Side-chain replacements in an antibody against a cyanobacterial nucleotidyl transferase domain

The starting design is an antibody Fv, a pair of heavy-chain and light-chain variable domains, modelled against a polymerase nucleotidyl transferase domain-containing protein from Cyanophyceae. It sits across a strand of the target and the arginine-bearing loop that follows. Every structure and binding outcome described here is computed, not measured.

Target sequence: MTSTSPRTEQVLSTLRLHRGDWQKRFHVVDIGIFGSVARGDARPDSDVDVWVRLEPLTPYALVHLKQELETLLSTAVDLVRLRERMNPSLKQRILDEGLRP

Starting design: VH: QVQLVQSGAEVKKPGASVKVSCKASGYTFTKRNIEWVRQAPRQGLEWMGEIDFYDGNTRLNQKFKDRVTMTRDTSTSTVYMELSSLRSEDTAVYYCARLGLLVGIDYWGQGTLVTVSS VL: DIVMTQTPLSLSVTPGQPASISCRSSQSLLTSDGNDELYWYLHKPGQPPQLLIYEVLSRFSGVPDRFSGSGSGTDFTLKISRVEAEDVGVYYCMQDLQLPLTFGGGTKVEIK

Predicted starting complex, target first:
């Protein structure tokens, strides 16, 4: 078990700063992180795993959101949409270790 | 770019088995399901089942449950579908496809024709 | 199992004219998140099926804007505003609300 890393806090702060804008532009109703960055054990070059819910889903929203996240975080982002029909192991990991900004 | 490359066409006799491979590239393989869908001649698409690549668990269409086995090999990024006790009505093109992280089934393999004839 | 019913079975379209394909599900495809789990695929002979529209309204990457989807609940429509020669093939709707995944019977689109 590791303490919350500066990178975890930095990522959450970035999400917190922009989620209002993303709600308006992309209809993001919920967003967070999971994986190594959320656990606080990420290596410096690790991708950031981001989960998101969109309501409604609009054309290109997911592509643009991923691009903005990668720019803002200066790293690759694995964007995952939290939905009913998804990989069960992945859904459970998001539920178990997910963090909201 | 995402690619799903399947093994070549097969001709089988009734009662035999066929094993179709599906090799994935261009994405992080361990986070995805692979779906299997077939299409018999002059018919629509029929979902056969899926495999969670990470843990190997499967969920199968009840129609095929007793005859289909799905496995994966993480070292080669390959999944396999084996259909046993083949009948003439199993003649079809068999597709693998991936379950996307953002949407449902997004990319499909090129298909594998399996012909069952006596 | 959710039954997906497509109409018409085939369309013969003059190039540049619109086309419309209907899909009806035997039960609502709406999730608690307000999204309908309805997908459209195009299957051209000799090629794998390709995703056109996900969750009723959203075009997949690289899909031209002449393709659009509409509907909710149990009734859905795919429209092609101006059919081109490259649009020939069989169109399928699919539900991804529950297993088994089920497809409509297909609509063959041909150029006159």
């Amino acid at each position: 078990m590791t303490s919350t890393s500066p990178r975890t806090e930095q990522v959450l702060s970035t999400l917190r700063l922009h989620r209002g804008d993303w709600q308006k532009r992309f209809h993001v109703v919920d967003i967070g992180i999971f994986g190594s960055v959320a656990r606080g054990d990420a290596r410096p070059d690790s991708d950031v795993d981001v989960w998101v819910r969109l309501e409604p889903l609009t054309p290109y929203a997911l592509v643009h959101l991923k691009q903005e996240l990668e720019t803002l975080l200066s790293t690759a982002v694995d964007l995952v949409r939290l939905r009913e029909r998804m990989n069960p192991s992945l859904k459970q990991r998001i539920l178990d270790e997910g963090l909201r900004p | 770019q995402v690619q799903l490359v399947q093994s070549g066409a097969e001709v089988k006799k009734p009662g035999a088995s066929v094993k179709v491979s599906c090799k994935a590239s261009g994405y992080t393989f361990t986070k995805r399901n692979i779906e299997w869908v077939r299409q018999a001649p002059r018919q629509g698409l029929e979902w056969m089942g899926e495999i969670d690549f990470y843990d190997g668990n499967t969920r199968l269409n009840q129609k095929f449950k007793d005859r289909v086995t799905m496995t994966r090999d993480t070292s080669t990024s390959t999944v396999y579908m084996e259909l046993s006790s083949l009948r003439s009505e199993d003649t079809a093109v068999y597709y693998c496809a991936r379950l996307g992280l953002l949407v449902g089934i997004d990319y499909w393999g090129q298909g594998t024709l399996v012909t069952v004839s006596s | 199992d959710i039954v997906m019913t497509q109409t018409p079975l085939s369309l013969s379209v003059t190039p540049g004219q619109p086309a419309s394909i209907s899909c009806r599900s035997s039960q609502s495809l709406l999730t608690s998140d307000g999204n309908d789990e309805l997908y459209w695929y195009l299957h051209k002979p000799g090629q794998p099926p390709q995703l056109l529209i996900y969750e009723v309204l959203s075009r997949f990457s690289g899909v031209p804007d002449r393709f659009s989807g509409s509907g909710s609940g149990t009734d859905f429509t795919l429209k092609i505003s101006r059919v081109e020669a490259e649009d020939v093939g069989v169109y399928y709707c699919m539900q991804d609300l529950q297993l088994p995944l089920t497809f409509g019977g297909g609509t063959k689109v041909e150029i006159k």

Residues are numbered sequentially along each chain, not by an antibody convention. Among the binding loops, or CDRs, CDR-H3 lies along the strand. There heavy-chain Leu101 and Leu102 form backbone hydrogen bonds with target Arg81, and the latter rests against a hydrophobic patch of target Leu62, Leu79 and Val80.

Acidic side chains meet the target's arginines. Heavy-chain Glu35 and Glu50 and light-chain Asp96 form salt bridges with target Arg85, while light-chain acids also reach target Arg81 and Arg83. Further along, heavy-chain Asn33, Asp52 and Asp55 supply hydrogen bonds to target Asn87 and Ser89. Each step is made from the running best and compared with it, beginning with this design.

Step 1 puts tyrosine in place of light-chain Asp33, in CDR-L1, and is predicted to impair binding. The aspartate only grazes target Arg53 and Glu55. With tyrosine the complex has no reliable modelled arrangement, so its contacts cannot be read. The ring may be too bulky for this edge of the interface.

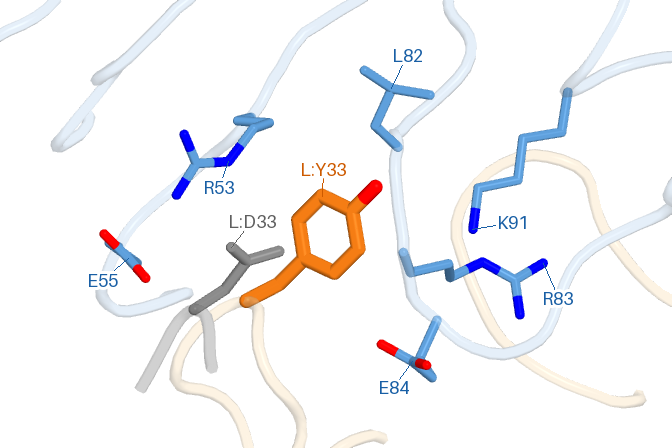
Tyrosine in place of light-chain Asp33 near target Arg53 and Glu55, with the old side chain gray, the new one orange and target residues blue. In every panel, a dashed line is a polar contact in that particular model; some don't hold up in repeat predictions, and the text doesn't count them.

Step 2 combines proline in place of heavy-chain Leu99, glycine in place of light-chain Tyr39 and isoleucine in place of light-chain Leu99. Predicted binding is about the same, and the set is not kept. Originally the CDR-H3 leucine lies against target Met86, the CDR-L1 tyrosine hydrogen-bonds to target Arg83, and the CDR-L3 leucine brushes target Arg85. None of their replacements holds a steady contact. The backbone bonds to target Arg81 also disappear, as does the contact of light-chain Tyr54 with target Leu57, while heavy-chain Arg59 gains one with target Pro88. The contacts do not explain why these losses cost so little.

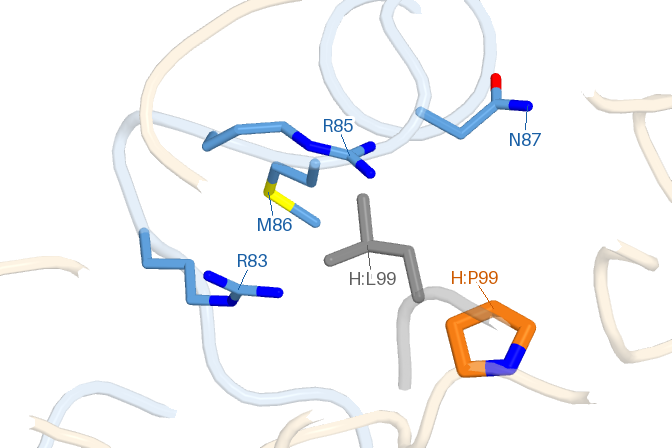
Proline in place of heavy-chain Leu99, with target Arg83, Arg85, Met86 and Asn87.

In step 3, arginine in place of heavy-chain Glu35 is predicted to impair binding. This CDR-H1 glutamate forms a salt bridge with target Arg85, and the variant cannot be placed on the target with confidence. Reversing the charge probably turns an attraction into a repulsion, within the very cluster of acids that receives the target arginine.

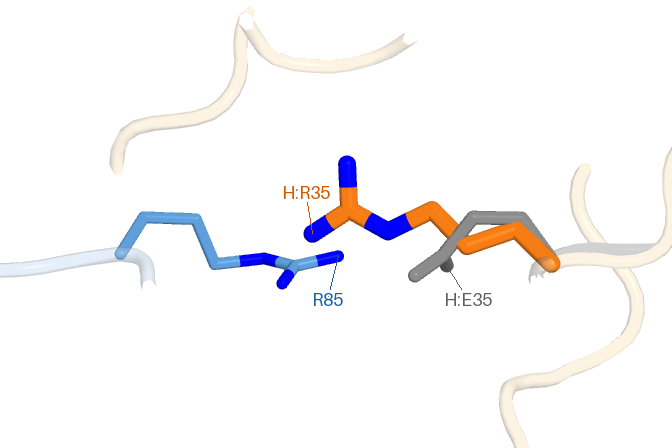
Arginine in place of heavy-chain Glu35, laid onto the earlier design's pose beside target Arg85.

Step 4 puts isoleucine in place of heavy-chain Leu102 and leaves predicted binding essentially unchanged. Isoleucine retains the contact with target Leu62 and the backbone bond to target Arg81, but gives up leucine's packing against target Leu79, Val80 and Arg81. Heavy-chain Arg59 again meets target Pro88. A differently branched aliphatic side chain of the same size appears acceptable but offers no advantage, so leucine stays.

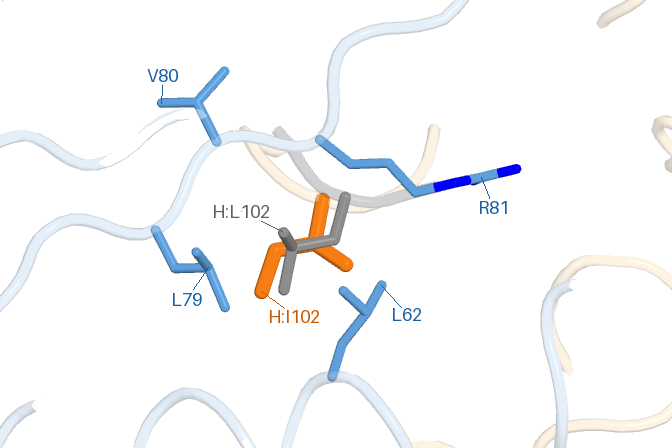
Isoleucine in place of heavy-chain Leu102, with target Leu62, Leu79, Val80 and Arg81.

Step 5, tyrosine in place of heavy-chain Gly104, is predicted to impair binding. The CDR-H3 glycine makes only glancing contact with target Arg83, and the variant yields no trustworthy arrangement. Glycine fits tight spaces and allows backbone angles that other residues resist, so the ring may crowd or reshape the loop.

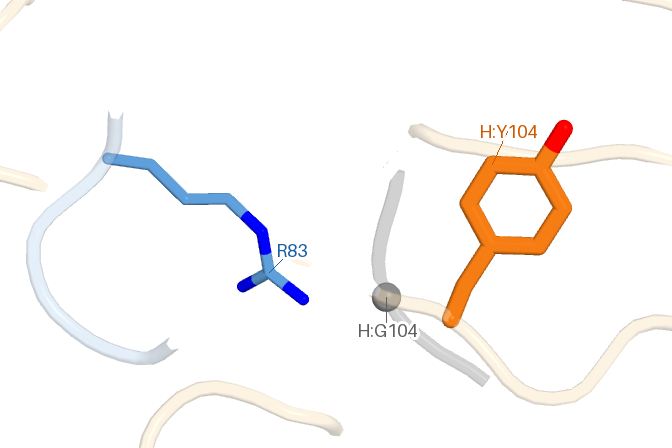
Tyrosine in place of heavy-chain Gly104, near target Arg83.

Step 6 puts histidine in place of heavy-chain Arg32, in CDR-H1. It is predicted to improve binding greatly, and the variant becomes the running best. Where the arginine hardly reaches target Asn87, the histidine residue makes a backbone hydrogen bond to it. Its neighbours engage too: heavy-chain Thr30 gains a backbone bond to target Arg93, and heavy-chain Asp52 and Tyr54 settle against target Pro88 and Ser89, respectively. Light-chain Asp96 loses its salt bridge to target Arg83. A plausible reading is that a compact, mostly neutral ring seats the heavy-chain loops against this arginine-rich surface better than a long, positive side chain does.

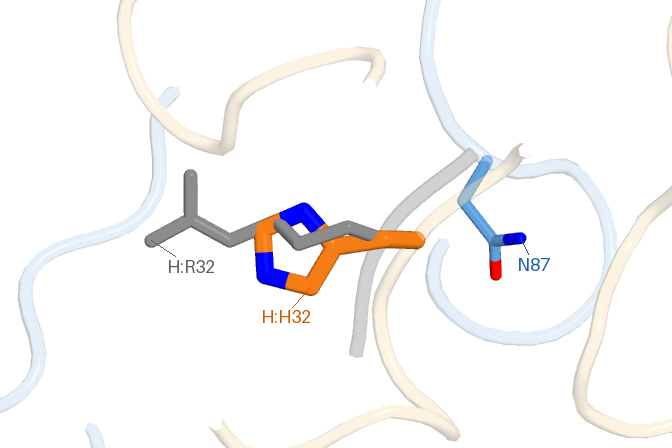
Histidine in place of heavy-chain Arg32, beside target Asn87.

In step 7, serine in place of heavy-chain His32 is predicted to impair binding, so histidine is retained. The backbone bond to target Asn87 survives, which suggests that it alone does not account for histidine's advantage. Heavy-chain Leu101 gains a backbone bond to target Arg83, but heavy-chain Asp52 and Leu102 lose their respective packing against target Pro88 and Arg81, and light-chain Asn35 loses a hydrogen bond to the backbone of target Leu57. Serine may be too small to support the surrounding loops.

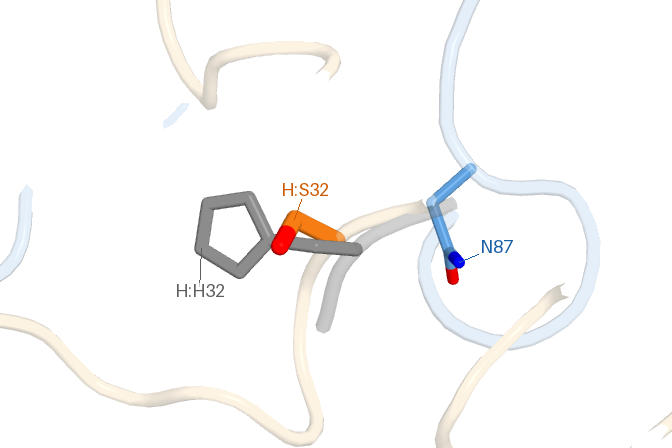
Serine in place of heavy-chain His32, beside target Asn87.

Step 8 puts glutamate in place of light-chain Asp96, with no appreciable effect on predicted binding. Either acid at this CDR-L3 position lies against target Arg85 and forms a salt bridge with it, and in the variant light-chain Leu101 touches that arginine as well. Reach seems to matter little while the charge is preserved. Aspartate remains.

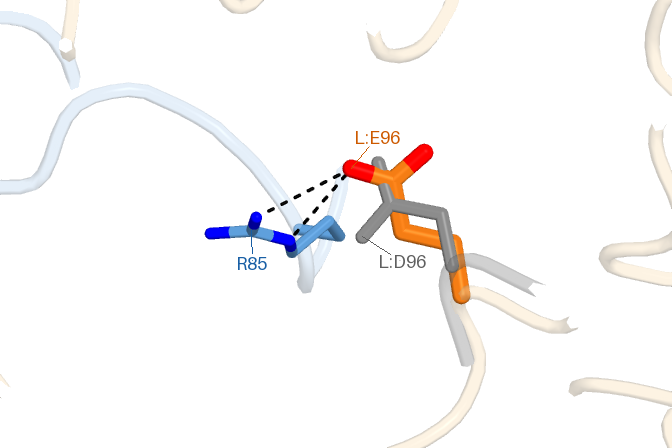
Glutamate in place of light-chain Asp96, beside target Arg85.

Step 9, phenylalanine in place of heavy-chain Tyr54, is predicted to bind about as well as the running best and is not adopted. The CDR-H2 tyrosine rests against target Ser89 and Arg93, whereas phenylalanine keeps only the serine contact. The hydroxyl group and the arginine contact therefore appear dispensable.

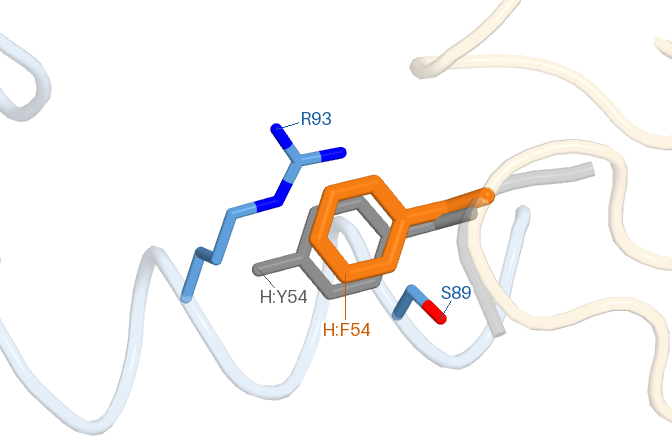
Phenylalanine in place of heavy-chain Tyr54, with target Ser89 and Arg93.

Step 10 puts isoleucine in place of heavy-chain Leu99, and predicted binding holds level. Leucine fits against target Arg85 and Met86, while isoleucine only skims target Arg83 and Arg85. Light-chain Leu99 picks up a contact with target Arg85, perhaps compensating, and heavy-chain Tyr54 parts from target Arg93. Leucine stays, although this step and step 2 both suggest a tolerant position.

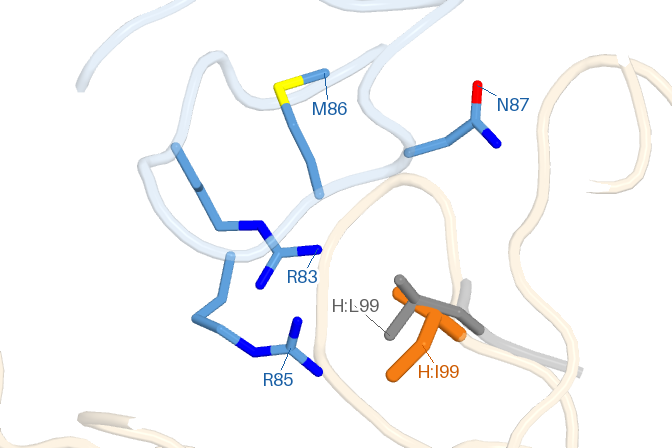
Isoleucine in place of heavy-chain Leu99, with target Arg83, Arg85, Met86 and Asn87.

In step 11, histidine in place of heavy-chain Tyr54 makes little difference to predicted binding and is set aside. Like phenylalanine, histidine touches target Ser89 but not Arg93. That target arginine also loses its bond to the backbone of heavy-chain Thr30 and now lies near the positive charge of heavy-chain Lys31. Any of these rings seems adequate to cover the serine.

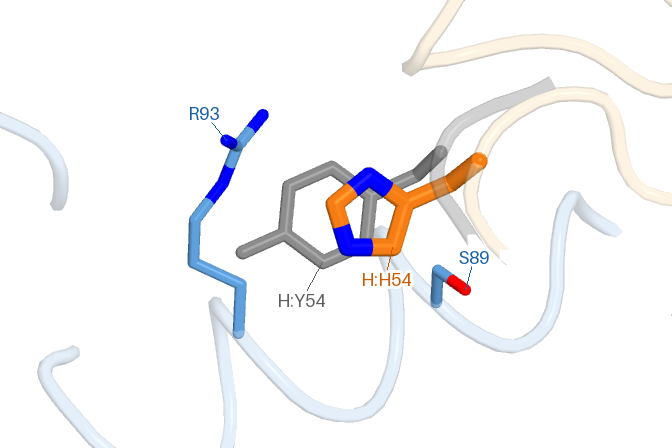
Histidine in place of heavy-chain Tyr54, with target Ser89 and Arg93.

Step 12 puts tyrosine in place of heavy-chain Arg59, in CDR-H2, and is predicted neither to improve nor to impair binding. The original side chain lies close to the like charge of target Arg85, while tyrosine just brushes target Pro88. Removing an apparent repulsion brings no gain, possibly because nearby antibody acids already offset it. The running best is unchanged.

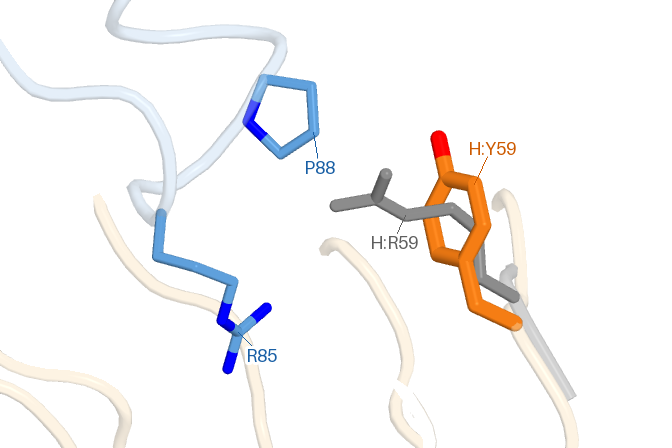
Tyrosine in place of heavy-chain Arg59, with target Arg85 and Pro88.

Step 13, tyrosine in place of heavy-chain Leu102, is predicted to impair binding. Tyrosine preserves the contacts with target Leu62 and Arg81, including the backbone bond, but loses target Leu79 and Val80. The backbone bond between heavy-chain His32 and target Asn87 also goes. Isoleucine gives up the same hydrophobic contacts without penalty in step 4, so the likelier cause is the bulk or polarity of tyrosine. Leucine is kept.

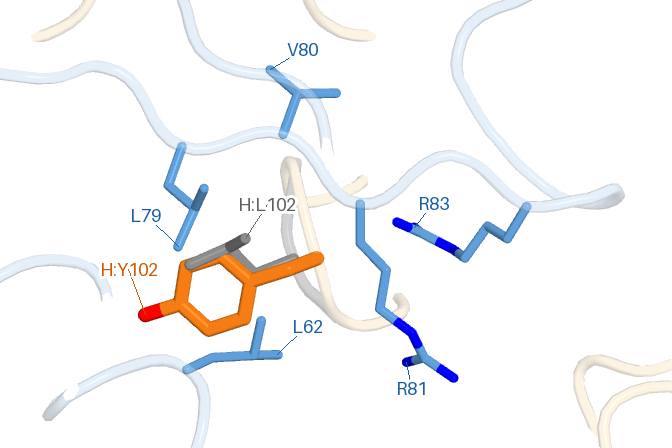
Tyrosine in place of heavy-chain Leu102, with target Leu62, Leu79, Val80 and Arg81.

Step 14 puts glycine in place of light-chain Asp33. This is predicted to improve binding and is carried forward. In the design it replaces, the aspartate forms a salt bridge with target Arg53 but also presses against the negatively charged target Glu55. Glycine only grazes target Glu55 and Pro56. Meanwhile light-chain Asn35 gains packing against target Pro56 and Leu57, and light-chain Tyr54, in the framework, against target Leu62. Shedding bulk and a charge conflict probably lets the light chain fit more closely, a reading that also suits the result with tyrosine in step 1.

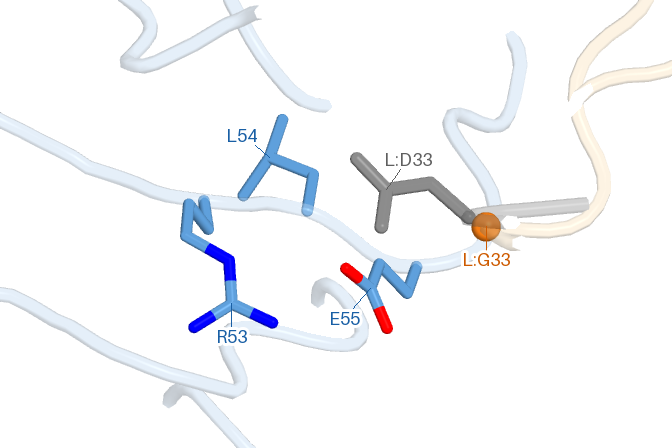
Glycine in place of light-chain Asp33, with target Arg53, Leu54 and Glu55.

Step 15 combines three heavy-chain replacements: glycine in place of Phe53, phenylalanine in place of Tyr54 and asparagine in place of Leu101. Together they are predicted to improve binding, and all enter the running best. In CDR-H2, position 53 remains in marginal contact with target Asn87, and position 54 keeps target Ser89 while releasing Arg93. In CDR-H3, asparagine lies against target Val80 and pairs its backbone with that of target Arg81, just as leucine does.

Heavy-chain Thr30 and His32 lose their backbone bonds to the target, and heavy-chain Lys31 comes near target Arg93, so the contacts do not account for the gain. Phenylalanine alone is neutral in step 9, which points toward the other replacements or their combination without singling one out.

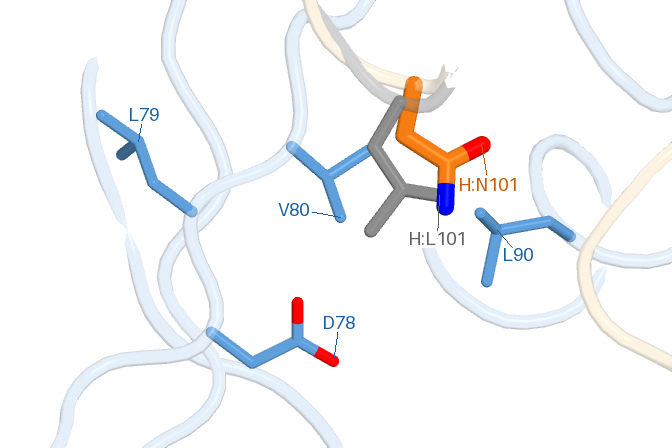
Asparagine in place of heavy-chain Leu101, with target Asp78, Leu79, Val80 and Leu90.

Step 16 combines serine in place of heavy-chain Asp52, tyrosine in place of heavy-chain Phe54 and leucine in place of light-chain Gly34. The set is predicted to impair binding severely and is discarded. The CDR-H2 aspartate hydrogen-bonds to target Asn87 and to both the side chain and backbone of target Ser89, whereas serine holds only the asparagine. Either ring at heavy-chain position 54 covers target Ser89. In CDR-L1, leucine loses glycine's light touch on target Pro56. Heavy-chain Lys31 also leaves target Leu90, and light-chain Glu55 loses a salt bridge with target Arg83.

Loss of the aspartate is a reasonable suspect, since a carboxylate is well suited to accepting hydrogen bonds at the start of a helix. Replacing a loop glycine could also distort CDR-L1, however, and no variant separates these effects.

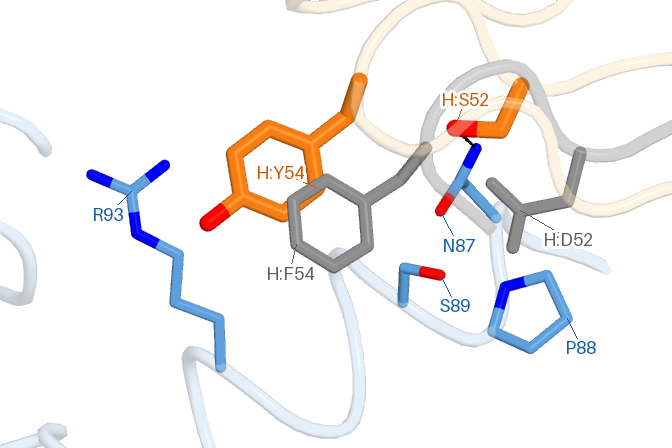
Serine in place of heavy-chain Asp52 and tyrosine in place of heavy-chain Phe54, with target Asn87, Pro88, Ser89 and Arg93.

The best design overall is that of step 15, which is predicted to bind far better than the start. It differs from the start in heavy-chain His32, Gly53, Phe54 and Asn101 and light-chain Gly33.

Final design: VH: QVQLVQSGAEVKKPGASVKVSCKASGYTFTKHNIEWVRQAPRQGLEWMGEIDGFDGNTRLNQKFKDRVTMTRDTSTSTVYMELSSLRSEDTAVYYCARLGNLVGIDYWGQGTLVTVSS VL: DIVMTQTPLSLSVTPGQPASISCRSSQSLLTSGGNDELYWYLHKPGQPPQLLIYEVLSRFSGVPDRFSGSGSGTDFTLKISRVEAEDVGVYYCMQDLQLPLTFGGGTKVEIK

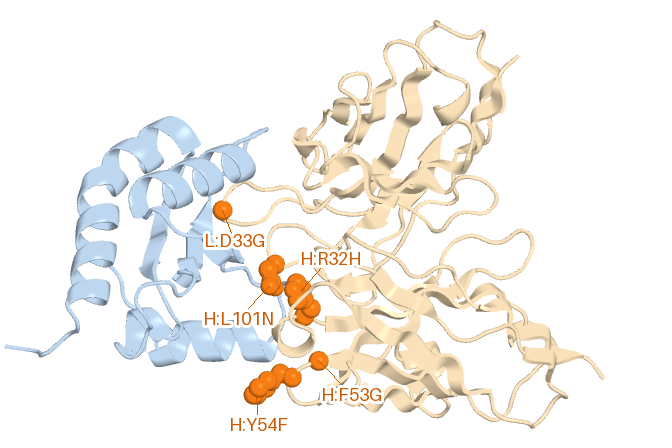
The whole final complex, with the target pale blue, the antibody pale orange and the side chains that differ from the start as orange spheres.

For this target, the predictions favor a binder that meets the arginines with acids: heavy-chain Glu35 and Glu50 and either acid at light-chain position 96 around target Arg85, and light-chain Glu55 at target Arg81 and Arg83. They favor a CDR-H3 backbone lying along the target strand, with leucine or isoleucine at heavy-chain position 102 against target Leu62. Heavy-chain Asn33, Asp52 and Asp55 provide polar partners for target Asn87 and Ser89, and heavy-chain Lys31 pairs with target Asp49 and Asp78, though none of these is tested alone.

Positions with little direct contact matter too. The predictions prefer histidine to arginine or serine at heavy-chain position 32, glycine at light-chain position 33, and heavy-chain Gly53, Phe54 and Asn101 as a set, while heavy-chain positions 54, 59 and 99 tolerate the single replacements tried. They disfavor a positive charge at heavy-chain position 35, tyrosine at heavy-chain positions 102 and 104 or light-chain position 33, and giving up heavy-chain Asp52 together with light-chain Gly34.